User: The target is the WY domain of an RXLR phytopathogen effector protein: MTTQTFIKKRPYLCWYVKDLSKLSDKSVLEHTLNYGTMSDVQSLIKLLGMNKSSKLFASLAKAKRQNLRPQTKNYFKLYFAQYDKRSK

The starting binder has 64 residues: SGNPWERFAVGGVEDERDAKFQLELLREARRTSTDPRSRREYAEAIDAVQAKLAELRRERRRRQ

In silico complex, binder last:
């Protein structure tokens, strides 16, 4: 399954996007973090893999023009920090 | 007040293990946050996950 297929099945994440095939993995993650449930996020992480998801999140959290809510950034910073520790 | 963060947090909770994991992270997130609005929204999410955990525990007990 691709990330485009993942988000296509979940129109509530991207209802205004006309061409879903143009969304990058980072953009799919950003939409999912903003509009999805934790279950949606966990499904996407399973698809992308934990390492890639963590790197994409770090890139999103660093950007000044991202749309992530402060609570979302803080929660997932802690979330990925726990998994980084465990995977070592 | 419509706290979308609350719905996000509960939507990933399917069993008691999920609820306990969410509570651990939400409590840490609240503890490290200094913004009063963020702290309030985390507290609301914690309350919602606690209610879900209680529901899951009642269902387990009903199965006896």
């Amino acid at each position: 399954m691709t990330t485009q297929t993942f988000i296509k099945k979940r129109p509530y994440l991207c209802w205004y996007v006309k061409d879903l095939s143009k969304l990058s993995d980072k953009s799919v993650l950003e939409h999912t973090l903003n509009y999805g449930t934790m279950s949606d996020v966990q499904s996407l992480i399973k698809l992308l893999g934990m390492n890639k998801s963590s790197k994409l999140f770090a890139s999103l959290a660093k950007a000044k023009r991202q749309n992530l809510r402060p609570q979302t950034k803080n929660y997932f910073k802690l979330y990925f920090a726990q998994y980084d520790k465990r995977s070592k | 007040s419509g706290n979308p963060w609350e719905r996000f947090a509960v939507g990933g909770v399917e069993d008691e293990r999920d609820a306990k994991f969410q509570l651990e992270l939400l409590r840490e997130a609240r503890r490290t946050s200094t913004d009063p609005r963020s702290r309030r929204e985390y507290a609301e999410a914690i309350d919602a996950v606690q209610a879900k955990l209680a529901e899951l525990r009642r269902e387990r007990r009903r199965r006896q």

Where do they meet?

Advisor: Three binder helices meet the target's helix around Gln71, Asn74, Tyr75, Leu78 and Tyr79, and a neighboring patch at Thr37 and Met38. Every structure and binding effect here is computed rather than measured.

User: Take binder Ser38 to Pro, Glu41 to Trp and Tyr42 to Trp. All three originally contact target Gln71, and Tyr42 also hydrogen-bonds to target Asn74. Is this candidate a stronger binder?

Advisor: No, it is predicted to be far weaker, with no reliable placement. Proline may distort the helix, or the tryptophans may crowd it.

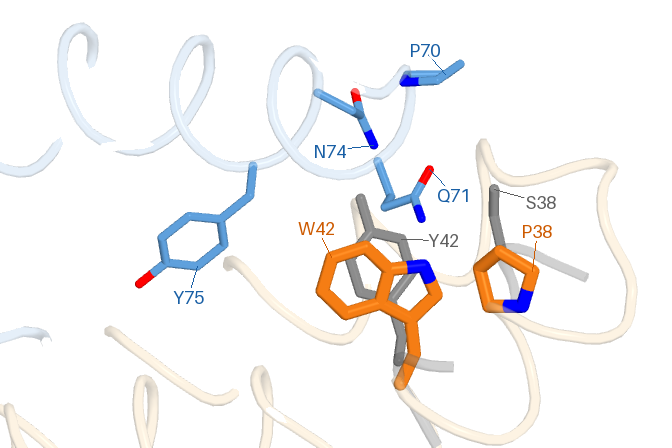
Tyr42 to Trp and Ser38 to Pro near target Gln71 and Asn74, with old side chains gray, new ones orange and target residues blue. Here and below, any dashes link polar atoms that lie close in one sampled model; only those that persist from model to model count as bonds in the text.

User: Binder Gln22 hydrogen-bonds to target Tyr75, while Leu25 rests against target Tyr75, Leu78, Tyr79 and Gln82. Do Gln22 to Tyr and Leu25 to Phe destabilize the association?

Advisor: Yes, the modelled association is much less stable, and its geometry is uncertain. Two rings may overfill this space.

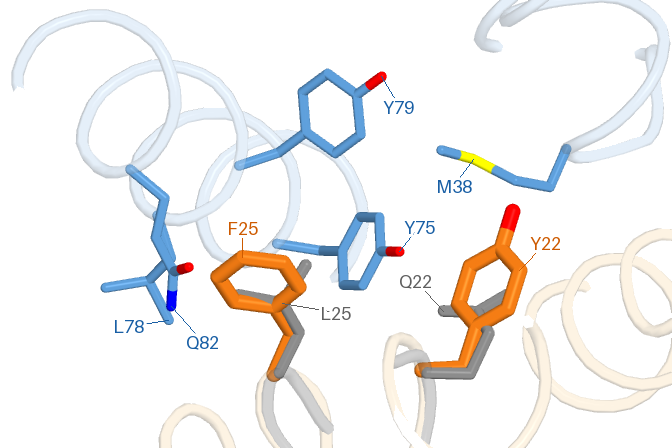
Leu25 to Phe and Gln22 to Tyr, overlaid on the earlier pose, near target Tyr75 and Tyr79.

User: Binder Leu25 and Leu26 both touch target Tyr75. Do Leu25 to Asn, Leu26 to Ala and Tyr42 to Ile give the target a stronger partner?

Advisor: No, a far weaker one is predicted, without a dependable pose. Losing hydrophobic cover over Tyr75 could contribute.

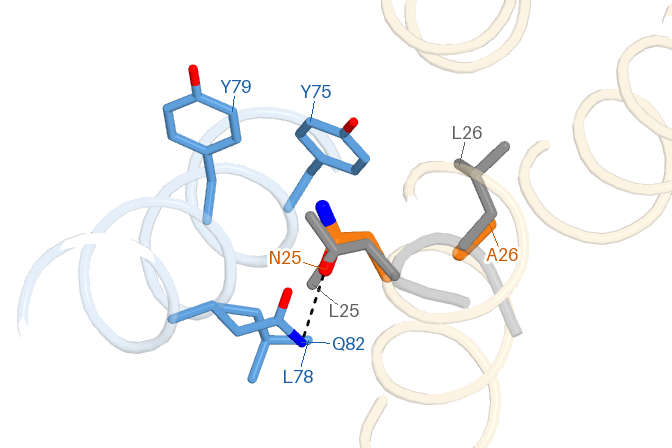
Leu25 to Asn and Leu26 to Ala near target Tyr75 and Leu78.

User: Binder Phe8 lies against target Thr37, Met38, Tyr75 and Phe76, with a backbone hydrogen bond to Met38. After Phe8 to Leu, does the binder attach better?

Advisor: No, it is expected to attach far less well, and no convincing complex emerges. Leucine is also hydrophobic, so its forked shape may be the problem.

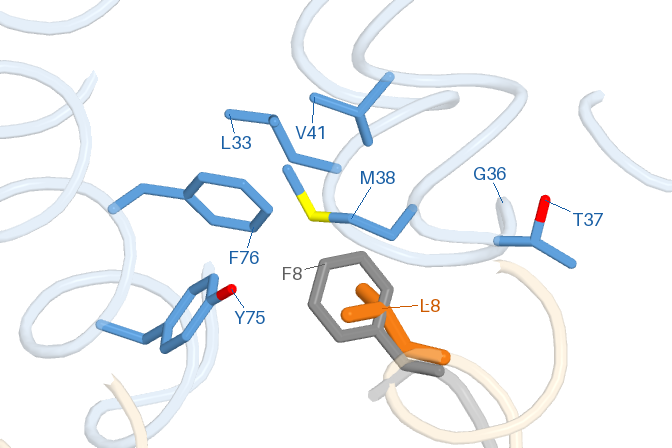
Phe8 to Leu near target Thr37, Met38 and Phe76.

User: Binder Arg37 has no consistent target contact. What is the net effect of Arg37 to Glu?

Advisor: Essentially none is predicted. The glutamate only grazes target Arg69 and Gln71, probably too peripheral to matter, although binder Glu41 gains a salt bridge to Arg69.

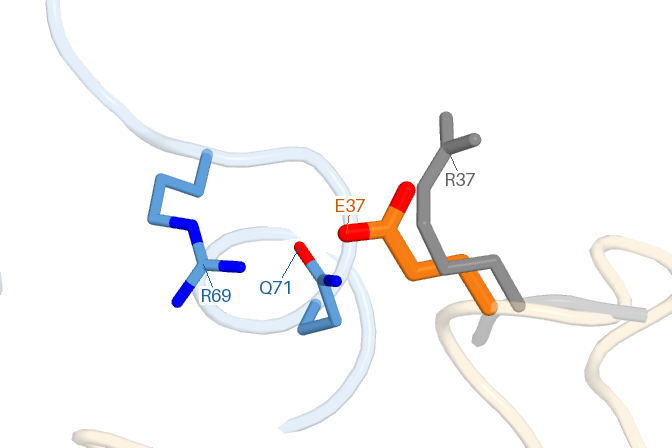
Arg37 to Glu near target Arg69 and Gln71.

User: Binder Ser38 sits against target Gln71. Does Ser38 to Phe make a stronger binder?

Advisor: No, a weaker one is predicted. The ring reaches target Pro70 as well as Gln71, but may be too bulky there.

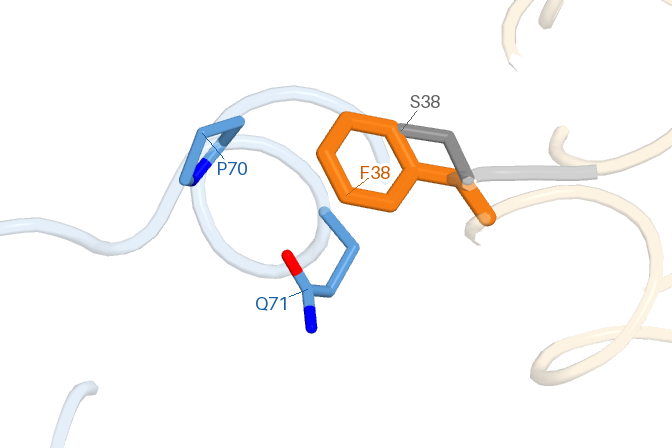
Ser38 to Phe near target Pro70 and Gln71.

User: Binder Pro4 just brushes target Arg69, and Phe8 occupies the patch by target Met38. Do Pro4 to Trp and Phe8 to Asp destabilize the complex?

Advisor: Yes, computed stability falls. Trp4 meets target Thr37 and Tyr75, but Asp8 keeps only Thr37, and hydrogen bonds to target Tyr75 and Asn74 disappear. A charge probably suits this greasy patch poorly.

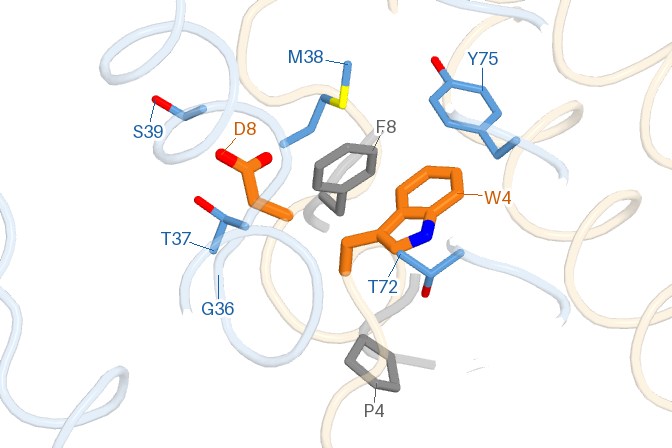
Phe8 to Asp and Pro4 to Trp, with the old binder overlaid on the new pose, near target Thr37 and Tyr75.

User: Binder Phe21 touches target Tyr79, and Tyr42 hydrogen-bonds to target Asn74 and the Gln71 backbone. Do Phe21 to Trp and Tyr42 to Phe yield a stronger partner?

Advisor: No, an equivalent one is expected, so neither is kept. Trp21 adds target Met38 and Arg86, while Phe42 leans on target Gln71 and Tyr75 without hydrogen bonds. Gains and losses may cancel.

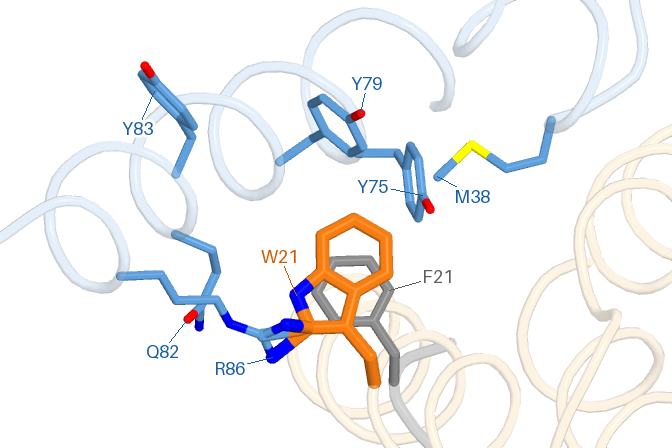
Phe21 to Trp near target Met38, Tyr79 and Arg86.

User: With binder Pro4 at the fringe of target Arg69, does Pro4 to Glu improve attachment?

Advisor: No, predicted attachment is about as before. Glu4 forms a salt bridge with Arg69, but water may compete for it at this edge.

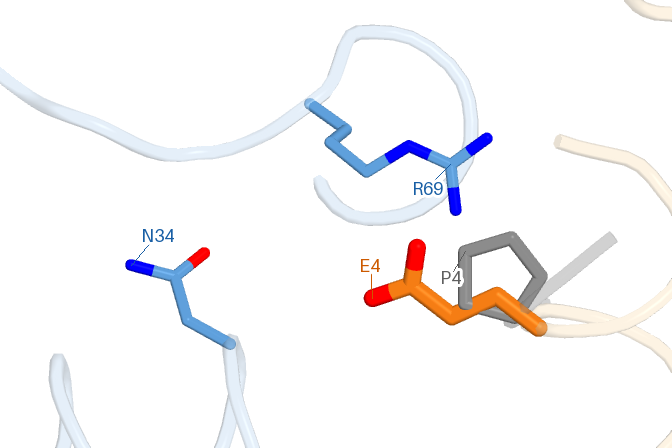
Pro4 to Glu near target Asn34 and Arg69.

User: Binder Leu25 covers the surface around target Leu78, while Ala29's backbone and Tyr42 hydrogen-bond to target Asn74. What is the net effect of Leu25 to Ser, Ala29 to Val and Tyr42 to Leu?

Advisor: A predicted loss in binding. Val29 touches target Gln71, Asn74 and Tyr75, but Ser25 retains only Tyr75 and Leu42 makes no lasting contact. The lost packing probably outweighs the new.

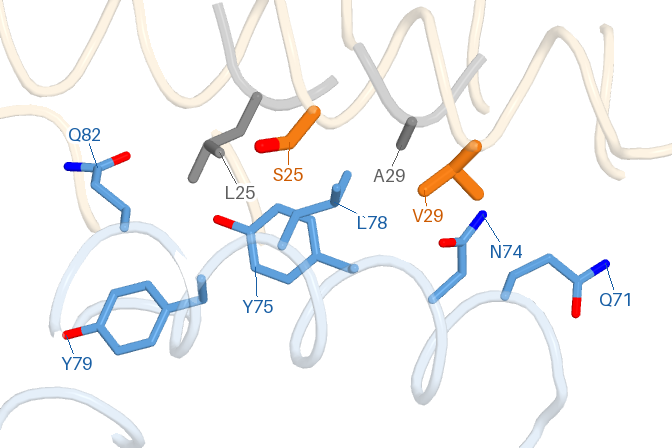
Leu25 to Ser and Ala29 to Val near target Asn74, Tyr75 and Leu78.

User: Binder Phe8 contacts target Met38, Glu28 contacts target Leu78, and Arg37 is free. Do Phe8 to Ile, Glu28 to Ala and Arg37 to Lys strengthen binding?

Advisor: No, predicted binding is much weaker, with no trustworthy pose. Another branched aliphatic residue at position 8 is a plausible cause, though not isolated here.

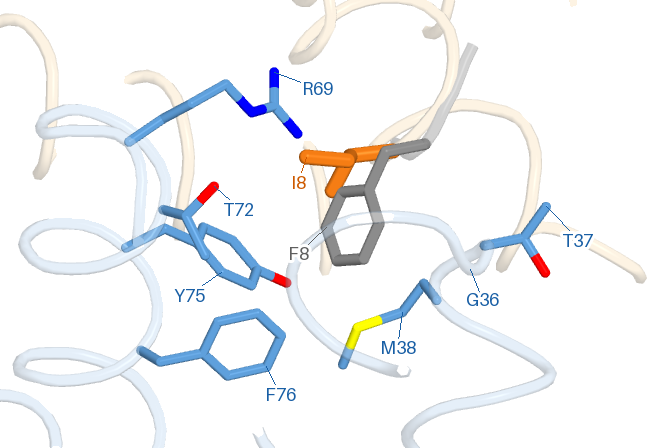
Phe8 to Ile, overlaid on the earlier pose, near target Met38 and Phe76.

User: Binder Arg17 has no regular target contact, unlike Phe8 at target Met38 and Ser38 at target Gln71. Do Phe8 to Leu, Arg17 to Ala and Ser38 to Thr make the association less stable?

Advisor: Yes, far less stable in the prediction, which leaves the placement unresolved. Leu8 does that alone, so little can be learned about the others.

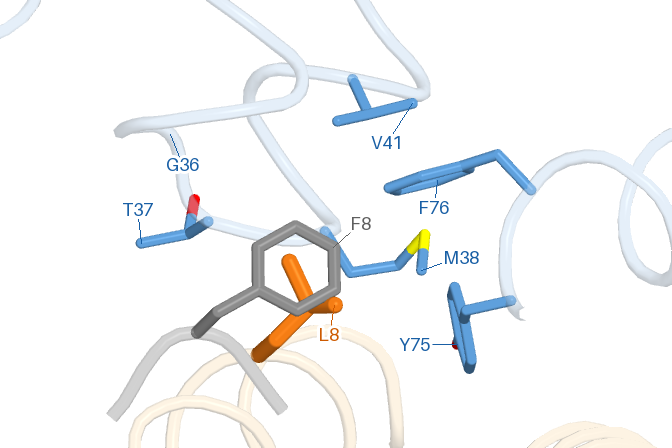
Phe8 to Leu near target Met38 and Tyr75.

User: Binder Phe8 and Leu25 flank target Tyr75, and Tyr42 holds target Gln71. Do Phe8 to His, Leu25 to Met and Tyr42 to Ile make a stronger partner?

Advisor: No, a much weaker one is expected, lacking a clear pose. Histidine may be too polar, but three contact regions change together.

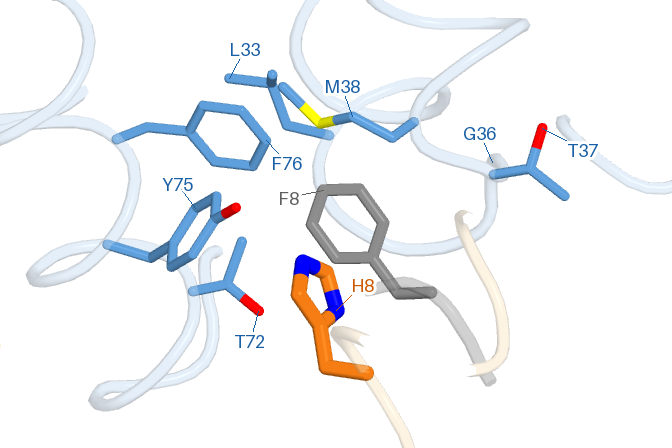
Phe8 to His near target Met38, Tyr75 and Phe76.

User: Binder Glu24 skims target Gln82, and Ala54 makes no steady contact. After Glu24 to Arg and Ala54 to Arg, does the binder attach better?

Advisor: Yes, it is predicted to attach better, becoming the best design so far. Neither arginine touches the target consistently, and binder Leu25 loses target Gln82, so contacts don't explain the gain.

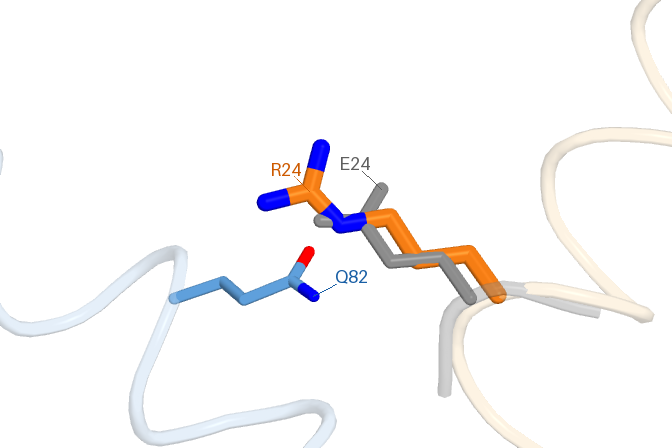
Glu24 to Arg near target Gln82.

User: In that design, binder Gln22 hydrogen-bonds to target Tyr75, Ser38 and Glu41 contact target Gln71, and Glu41 also pairs with target Arg69. What is the net effect of Gln22 to Leu, Ser38 to Pro and Glu41 to Gln?

Advisor: A large predicted loss, with no credible arrangement. Removing polar partners and placing proline in a helix could both contribute.

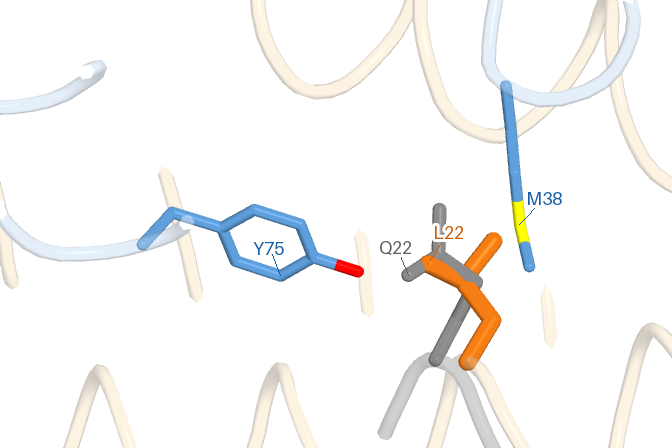
Gln22 to Leu near target Met38 and Tyr75.

User: Binder Tyr42 still hydrogen-bonds to target Gln71 and Asn74. Is Tyr42 to Asp stronger than the best design so far?

Advisor: Yes, it is predicted to be stronger and is carried forward. Asp42 hardly reaches Gln71, while binder Ser38 trades packing for a hydrogen bond there. That may help, but scarcely explains the result.

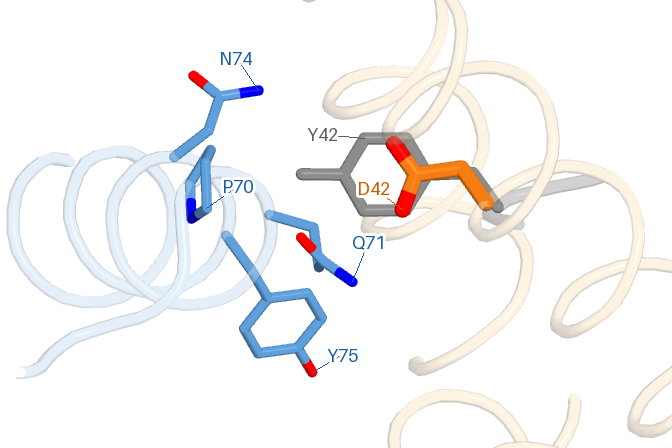
Tyr42 to Asp near target Gln71 and Asn74.

User: Binder Trp5 lies against target Gln71, Thr72 and Tyr75, Phe8 against the target Met38 patch, and Ser38 bonds to Gln71. Do Trp5 to Met, Phe8 to Met and Ser38 to Glu destabilize the association?

Advisor: No, modelled stability is about the same, so they are not adopted. Met5 loses target Thr72, Met8 loses only target Phe76, and Glu38 rests on Gln71. Flexible, unbranched methionine may fit where leucine does not.

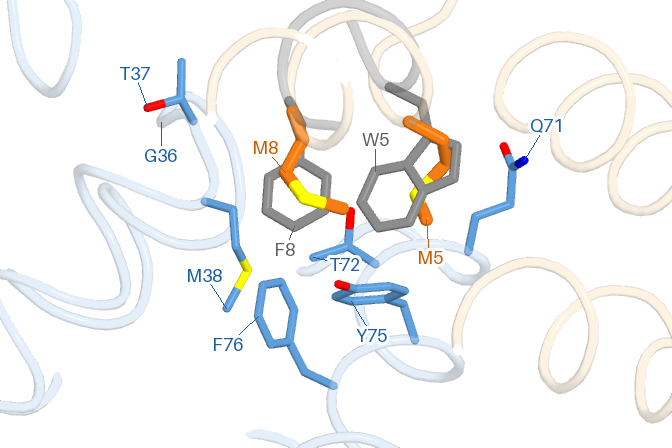
Phe8 to Met and Trp5 to Met near target Met38, Gln71 and Tyr75.

User: Binder Trp5 and Phe8 both still touch target Tyr75, and Asp42 grazes target Gln71. Do Trp5 to Met, Phe8 to Met and Asp42 to Tyr give a stronger partner?

Advisor: Yes, a stronger one is predicted, and it becomes the best design so far. The methionines pack as in the previous candidate, Tyr42 regains its hydrogen bonds, and binder Ser33 bonds to target Asn74. Since tyrosine alone fares worse than aspartate, the methionine pair probably helps in this setting.

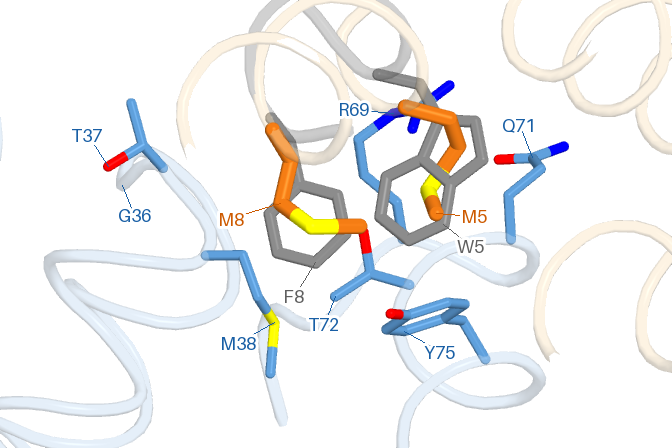
Phe8 to Met and Trp5 to Met near target Thr37, Met38 and Tyr75.

User: Binder Arg7 brushes target Asn34, Tyr35 and Thr37, Met8 contacts target Thr37, Met38 and Tyr75, and Gln22 bonds to Tyr75. After Arg7 to Lys, Met8 to Val and Gln22 to Ala, is attachment better?

Advisor: No, it is predicted to be far poorer. Lys7 only skims Thr37. Val8 keeps the backbone bond to Met38 but packs only against target Phe76, and Ala22 loses its hydrogen bond. The shorter side chains probably leave Tyr75 poorly held.

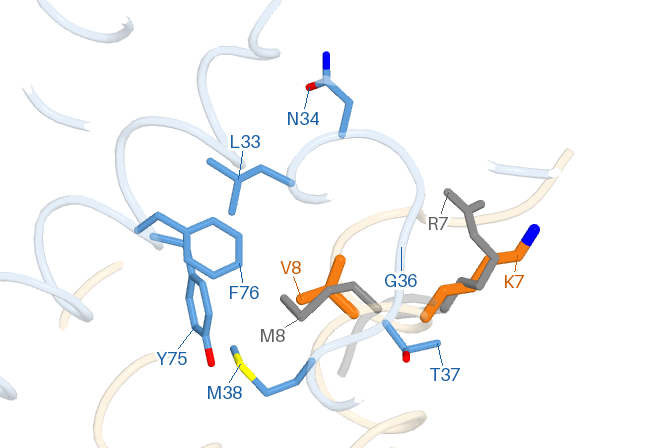
Met8 to Val and Arg7 to Lys near target Thr37, Met38 and Phe76.

User: Which design is best overall?

Advisor: The one carrying Trp5 to Met, Phe8 to Met, Glu24 to Arg and Ala54 to Arg, with a confidently modelled interface and far better predicted binding than the start: SGNPMERMAVGGVEDERDAKFQLRLLREARRTSTDPRSRREYAEAIDAVQAKLRELRRERRRRQ

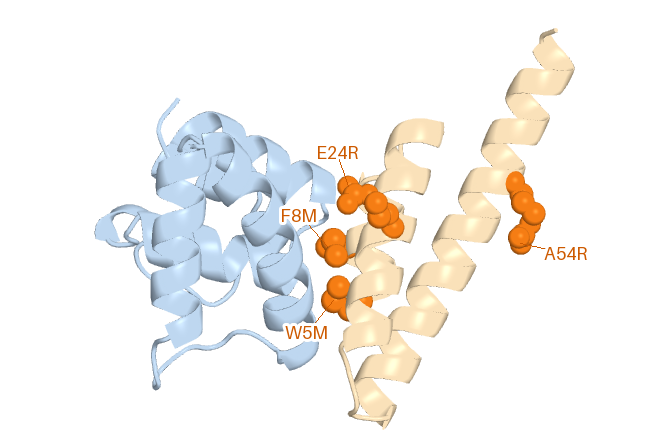
The final complex, with the target pale blue, the binder pale orange and side chains differing from the start as orange spheres.

User: What does this target want from a binder?

Advisor: The predictions favor surrounding target Tyr75 with hydrophobic binder residues at positions 5, 8, 25 and 26, plus a hydrogen bond from Gln22, while Phe21 covers target Tyr79. Position 8, backbone-bonded to target Met38, favors methionine or phenylalanine. Around target Gln71 and Asn74, they favor small, polar Ser38, Glu41 paired with target Arg69, and Tyr42, though aspartate also works at 42. The arginines at 24 and 54 help as a pair for unclear reasons.

They disfavor leucine at 8 and phenylalanine at 38. With less certainty, because the mutations come in groups, they also disfavor other branched aliphatic or polar residues at 8, proline at 38, and replacing Gln22 or Leu25.